Designing a minibinder against a Corynebacterium recombinase domain

The target is a Tyr recombinase domain-containing protein from Corynebacterium, possibly just one domain of it.

Target sequence: MLRAQLLTILDLTTGAGLSSQEIRHLRGSDISPLELPERTVVQIAVRKKGVVSRVVPVVCPVRGHRLLTRAREVGQGYVFPIVGETMPRNAICHVAEELVEQGFPGFNAAALRNRWVVKLASDPGVPAAMLMKMAGIADLRVLHDLEADLPKFSPEDEARALLHCKGEDL

The site has a hydrophobic patch at target L6, L7 and L10, next to a loop carrying F104, P105 and F107. Around them stand the target's positively charged R3, R63, R66, R115 and K119. The binder is a 73-residue minibinder that meets this surface with two helices and their adjoining loops.

Starting binder: NKFDLSEKQELLEDIFEEMFFLAKLGGGNFFFEVIDMFDELLEAAVNMTIEELEKYFKKKFKKLKKKIKKKNR

Folding the sequences together gives this model.
């Protein structure tokens, strides 16, 4: 149970940028395939107050396969593995507490989500507008708080990026 | 894909358990390194056979284990 819970947390935080609350509410019916010309990927409809607030693609084939398999197993049930039928309010932090009790390092779900945000913010293929939409953030000030984790570029790298952009536009 | 994702998934879950045990030995300082290494393995696994993935894992695991021992001295 604990291994499956932790792997699900990692898929949904570092892999898809969900918060603890979003993980607890996620149903199998919220996960679906997305057919692209290149290949099929997985997407997650993330809900706030019962309404889809954003949609997040999961393009890692291994994580996508795990999530879609789980979604098919549970149908409209919870994606996050639990004992019984009622989702505990503390389900996610309980995993971290149980890990600490067994002598493992704990985790902070917000810190795990922030790793996903940093990965997208660092990807040259992900414009800021896409990041804000997928992450559900209203402005870029959150990136200031993560600045230490963002990549550093030389002036030469920045100049090359601008030259490459103009070359492709021509 | 080079091979069945279900088979890769089972191996990667076992690999995760081995790596996560290593985080226990290293303490909180190595938790994110383990998570990052697992993310690298997930990305690499798409283009690897099972044998290639096991070899790649053993190489990464040995490096991380050395790093943990060095910091714990």
């Amino acid at each position: 149970m604990l291994r499956a819970q932790l792997l699900t947390i990692l898929d949904l935080t570092t892999g898809a940028g969900l918060s603890s609350q979003e993980i607890r509410h996620l149903r199998g019916s919220d996960i679906s395939p997305l057919e692209l010309p290149e290949r099929t990927v997985v997407q997650i409809a993330v809900r706030k107050k019962g309404v889809v607030s954003r949609v997040v693609p999961v393009v890692c084939p291994v994580r996508g396969h795990r999530l879609l398999t789980r979604a098919r197993e549970v149908g409209q049930g919870y994606v996050f593995p639990i004992v019984g039928e009622t989702m505990p309010r503390n389900a996610i932090c309980h995993v971290a507490e149980e890990l600490v009790e067994q002598g493992f390092p704990g985790f902070n779900a917000a810190a795990l989500r922030n790793r996903w945000v940093v990965k997208l913010a660092s990807d040259p293929g992900v414009p800021a507008a896409m990041l804000m939409k997928m992450a559900g953030i209203a402005d870029l000030r959150v990136l200031h708080d993560l600045e230490a984790d963002l990549p550093k570029f030389s002036p030469e790298d920045e100049a090359r990026a601008l030259l490459h952009c103009k070359g492709e536009d021509l | 894909n080079k091979f069945d994702l279900s088979e890769k998934q089972e191996l990667l879950e076992d690999i995760f358990e081995e790596m996560f045990f290593l985080a226990k030995l290293g303490g909180g300082n190595f938790f994110f390194e383990v998570i990052d290494m697992f993310d690298e393995l997930l990305e690499a696994a798409v283009n690897m056979t099972i044998e290639e993935l096991e070899k790649y894992f053993k190489k990464k695991f040995k490096k991380l284990k050395k790093k943990i021992k060095k910091k714990n001295r």

All structures and outcomes here are computed predictions, and none has been measured. Each round mutates the current lead, initially the starting binder. Below, residues belong to the binder unless assigned to the target.

Round 1. D14, in helix 1, forms a salt bridge with target R3, while F32, in helix 2, rests on target L112 and R115. Is D14G with F32L harmful or helpful? Result: harmful, by prediction, so both are dropped. G14 and L32 only graze those partners. Losing a charge pair and a broad aromatic face could each explain the decline.

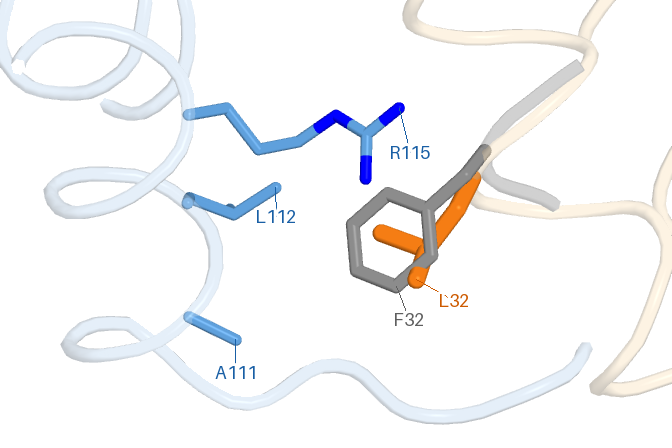
F32L beside target A111, L112 and R115, with the old side chain gray, the new one orange and target residues blue. The close-ups each come from a single predicted structure, whose polar contacts are dashed; the discussion ignores those that don't recur across predictions.

Round 2. E13, in helix 1, bonds with target R3 and touches target L7. In the connecting loop, K24 hydrogen-bonds to the backbone of target Q102 and lies against target G103 and F104, while G27 brushes target P105. Do E13D, K24Y and G27M make the binder stick better? Result: no, predicted binding is far worse, and the lead stays. No reliable bound arrangement emerges. A shorter acid or a crowded loop might be responsible, but there are no contacts to check.

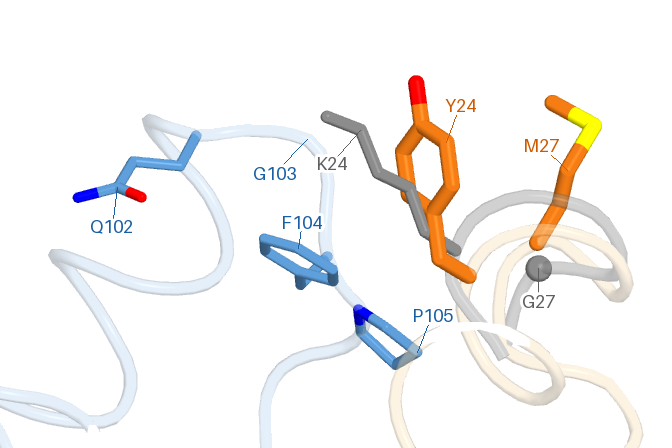
K24Y and G27M with target Q102, G103, F104 and P105.

Round 3. In helix 1, F16 sits on target L6, L7 and L10, and A23 on target P105. Would ordering F16Y with A23Y give us a better binder? Result: no, a much worse one is predicted, and we discard it. The model cannot place it with confidence. Perhaps a hydroxyl is unwelcome among leucines, or tyrosine overfills alanine's space.

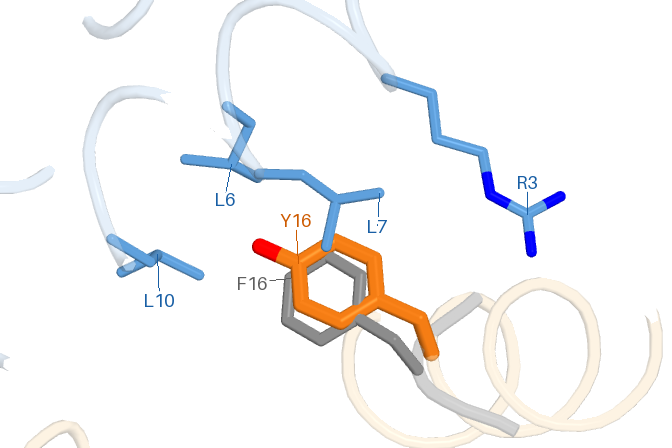
F16Y with target R3, L6, L7 and L10.

Round 4. Q9, in helix 1, leans on target R66, and D39, in helix 2, pairs with target R63 and K119. Suppose we introduce Q9S and D39N: what happens to binding? Result: it is predicted to improve, and this becomes the current lead. S9 adds a hydrogen bond to target R66, and N39 hydrogen-bonds to target T14 and R63. E13 now touches target R66 too, though its backbone bond to target R3 goes. Well-placed neutral groups may outweigh the lost salt bridges, but neither mutation is tested alone.

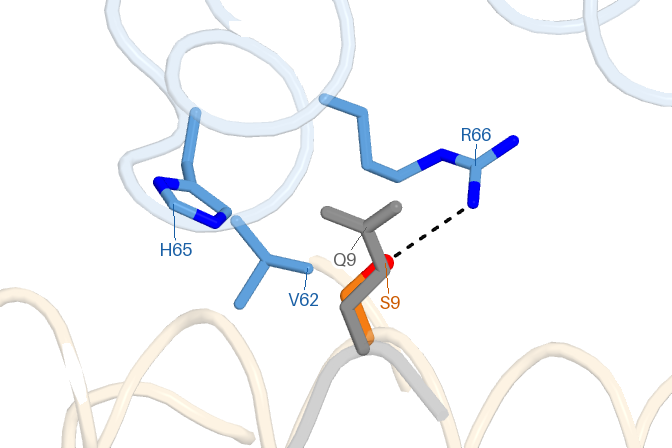
Q9S with target V62, H65 and R66.

Round 5. F38, in helix 2, contacts target L7, and V46, in the loop beyond, contacts target P61. Is the F38D, V46F version better than the current lead? Result: no, it is computed to be far poorer and is set aside. Its position on the target is uncertain. Burying an acid against leucine is plausibly costly, though the bulkier F46 could also interfere.

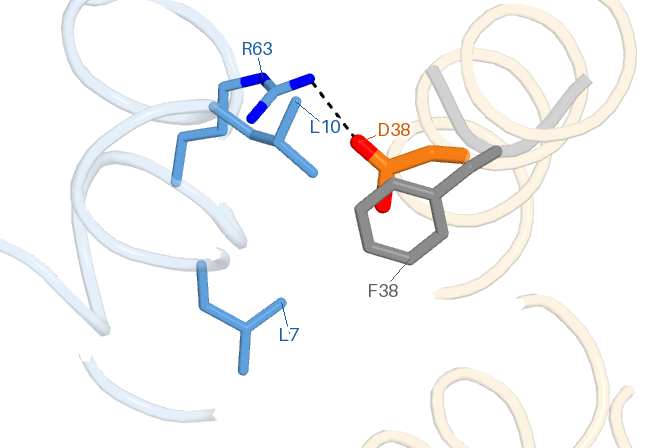
F38D with target L7, L10 and R63.

Round 6. F20, in helix 1, spans target L6, L99 and F104, whereas loop residue L25 has no lasting target contact. Does F20L with L25G hurt or help? Result: it helps, the prediction says, and both carry forward. L20 retains only target F104, G25 makes no lasting contact, and S6 now meets target H65. These contacts hardly explain the gain; glycine may let the loop turn more comfortably.

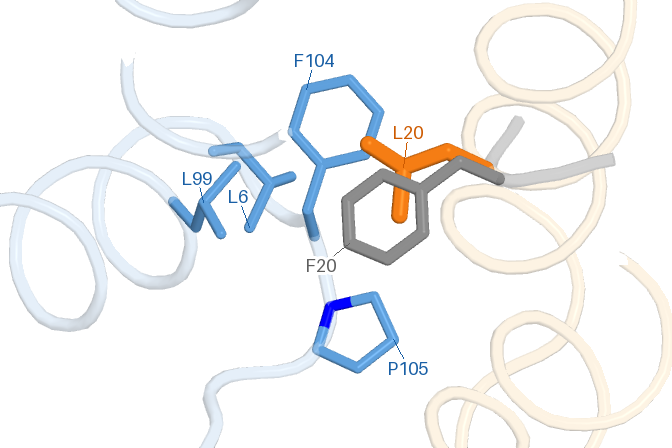
F20L with target L6, L99, F104 and P105.

Round 7. In helix 1, L5 covers target P61, V62 and H65, and K8 skims target V62. F31, in helix 2, lies on target P105, F107 and L112. Do L5F, K8P and F31L tighten binding? Result: no, modelled binding is much weaker, so the lead stands. F5 and P8 keep their predecessors' partners, and L31 trades target L112 for G106. F3 gains contacts, but S9 loses its hydrogen bond and F38 leaves target L10. Proline, lacking a backbone NH, may distort helix 1.

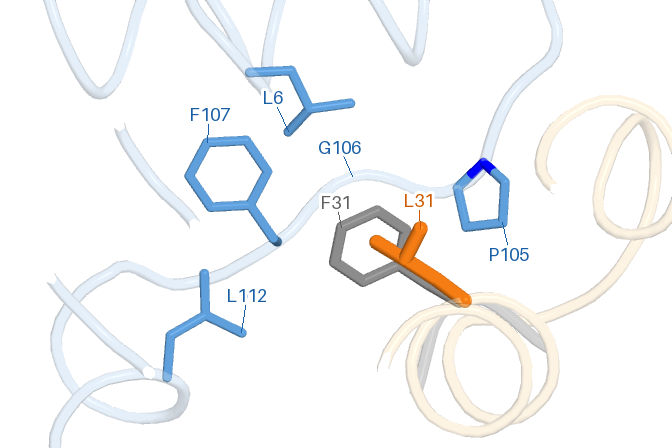
F31L with target L6, P105, G106, F107 and L112.

Round 8. G27 in the loop, and G28 and A44 in helix 2, have no persistent target contacts. Would G27N, G28E and A44K be worth ordering? Result: yes, a better binder is predicted, and it takes the lead. N27 just reaches target P105, E28 grazes target P105 and G106, and K44 stays clear. I35 loses touch with target L112. The contacts offer little explanation, but replacing glycines may steady the loop and the start of helix 2.

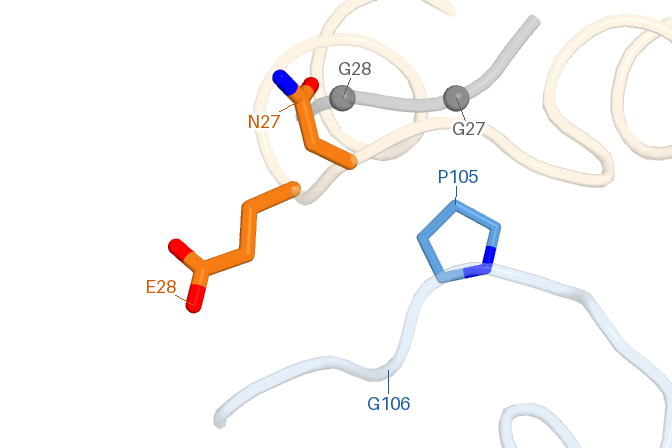
G28E and G27N near target P105 and G106, with the old binder laid onto the new pose.

Round 9. In helix 1, F21 touches target F104 and A23 touches target P105. What would F21E and A23S do to binding? Result: probably very little, by prediction, and we keep the lead. Both new residues hold the same partners, suggesting that position 21 needs no aromatic ring and that position 23 accepts a small polar group.

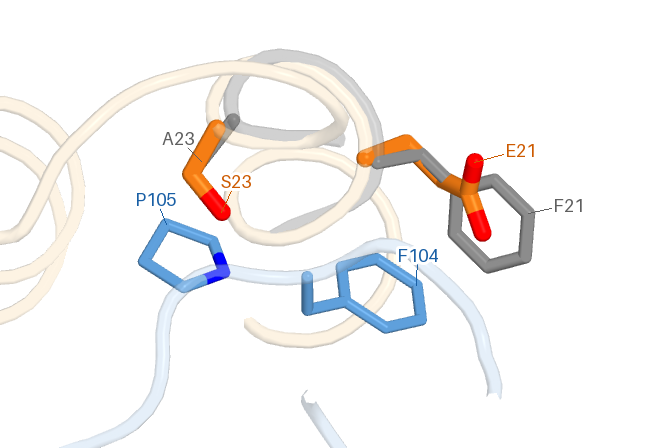
A23S and F21E with target F104 and P105.

Round 10. Take F21E and A23S again, at target F104 and P105, and add G26T, where the loop glycine brushes target P105. Does this version beat the current lead? Result: no, they are predicted to be on par, and the lead is unchanged. T26 still only brushes that proline. E17 gains packing on target R3 and E43 on target C60, while L12 leaves target V62. Comparison with round 9 suggests that threonine makes little difference here.

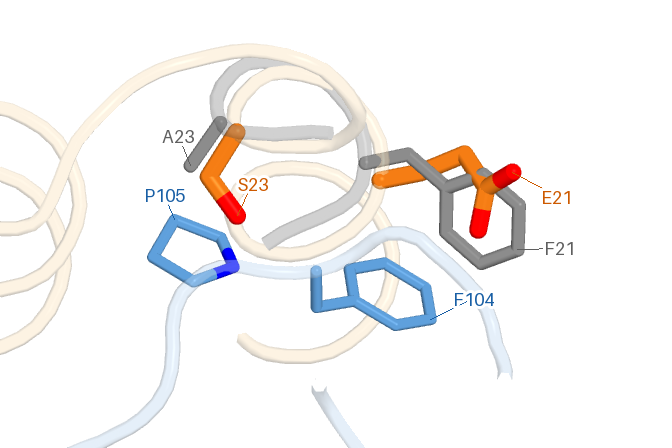
A23S and F21E next to target F104 and P105.

Round 11. E13 now forms salt bridges with target R3 and R66 and touches target L7; F21 rests on target F104. Is E13K with F21L helpful or harmful? Result: harmful, in the model, and it is not kept. L21 preserves its contact, but K13 retains only target L7, and D14 also loses its bridge to target R3. Since position 21 tolerated glutamate, a positive charge between two arginines is the likelier cause.

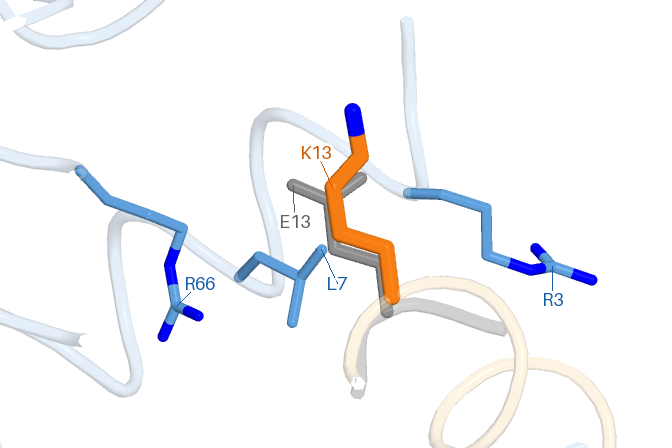
E13K with target R3, L7 and R66.

Round 12. In the current lead, G25 makes a backbone-to-backbone hydrogen bond with target G103, and F38 covers target L7 and L10. Do G25L and F38A improve the grip? Result: no, predicted binding falls sharply, and both are rejected. Neither new residue holds a target contact, and E13 loses target R66. Alanine probably leaves the leucines uncovered, echoing round 5, while leucine may resist a loop shape that glycine allows.

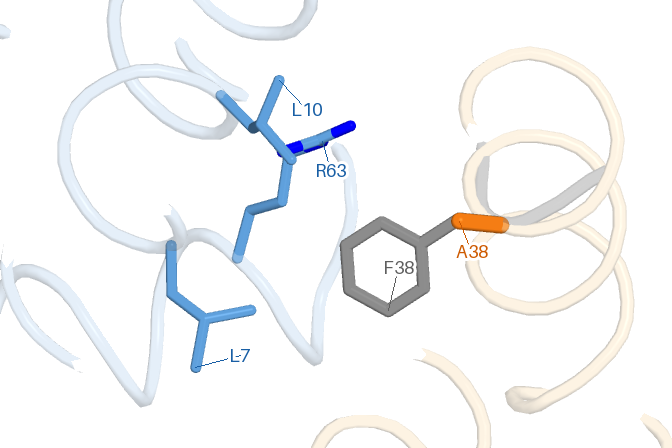
F38A with target L7, L10 and R63.

Round 13. E13 bridges target R3 and R66, and E17, one helical turn along, bridges target R3. Would ordering E13Y with E17Y get us a better binder? Result: no, a far worse one is expected, so the lead remains. Y13 lies against target L7, D11 and R66 and hydrogen-bonds to that aspartate, while Y17 rests on target R3. These contacts apparently cannot replace the salt bridges, and S9's hydrogen bond disappears too.

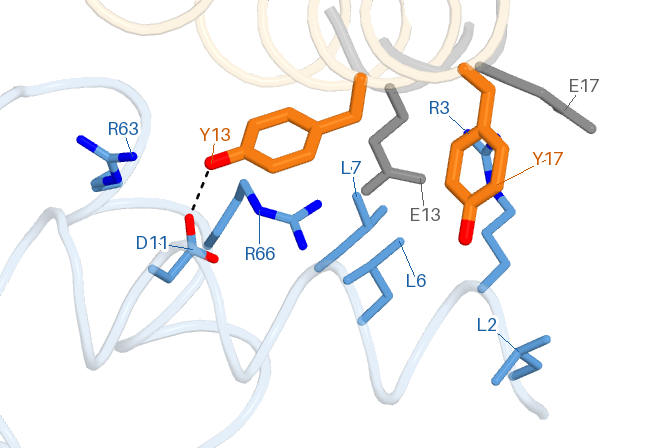
E13Y and E17Y with target residues including R3, L7, D11 and R66.

Round 14. L5 covers target P61, V62 and H65, E13 pairs with target R3 and R66, and L20 touches target F104. Suppose we make L5T, E13Y and L20M: how does binding respond? Result: it is predicted to weaken greatly, and none carries forward. T5 keeps only target H65, and M20 stays on target F104. Y13 again bonds to target D11 while the salt bridges and S9's hydrogen bond vanish. That repetition implicates position 13, though reduced coverage at position 5 may contribute.

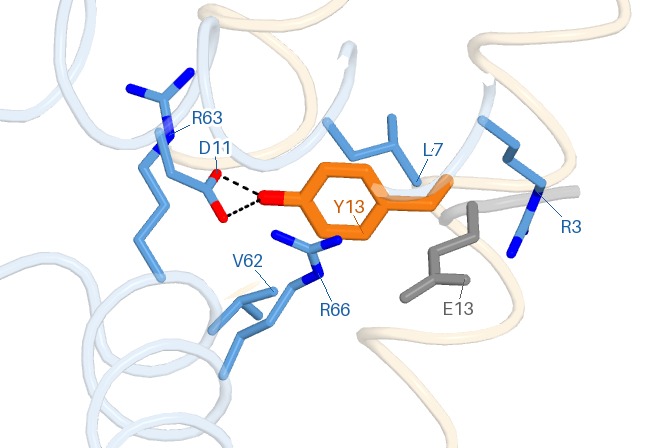
E13Y with target residues including R3, L7, D11 and R66.

Round 15. K24 lies along target G103 and F104, and F32 along target L112 and R115. Is the K24E, F32V version the better binder? Result: no, it is modelled as poorer, and the lead holds. E24 keeps only target F104, and V32 scarcely reaches target R115. As in round 1, shrinking position 32 accompanies a decline, although the mutation at 24 may share the blame.

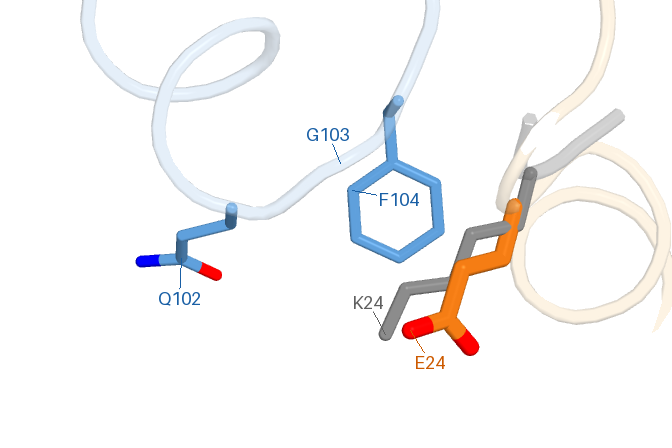
K24E with target Q102, G103 and F104.

The best design overall comes from round 8 and carries Q9S, F20L, L25G, G27N, G28E, D39N and A44K. It is predicted to bind far better than the start, with a confidently modelled interface.

Final binder: NKFDLSEKSELLEDIFEEMLFLAKGGNENFFFEVIDMFNELLEKAVNMTIEELEKYFKKKFKKLKKKIKKKNR

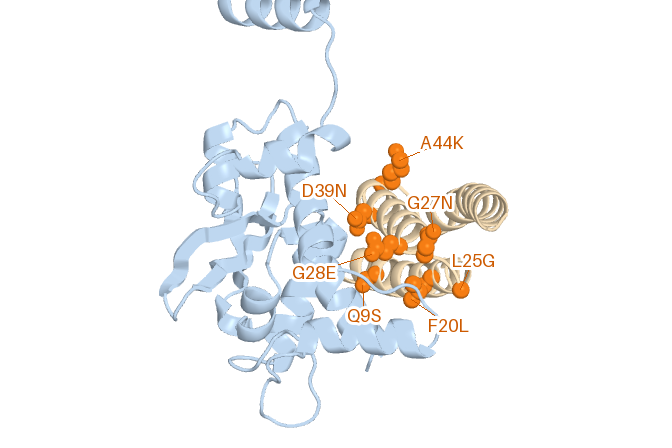
The whole final complex, with the target pale blue, the binder pale orange and side chains that differ from the start as orange spheres.

So what does this target want? Because mutations came in groups, individual preferences are inferences. The predictions favor large hydrophobic side chains at the centre: F16 and F38 on the target's leucine patch, F31 on target P105 and F107, and F32 on target L112 and R115. L5, L12, L42 and V46 extend that coverage around target P61 and V62.

At the charged rim, they favor acids: E13 between target R3 and R66, D14 and E17 at target R3, D36 at target R115, and E43 at target K119. Neutral hydrogen-bonding side chains suit positions 9 and 39. Beside the target's loop, they favor L20, a small residue at 23, K24 and glycine at 25, while positions 21 and 26 appear tolerant.

The predictions argue against replacing E13, shrinking F32 or F38, adding polar groups over the leucine patch, and putting proline within helix 1.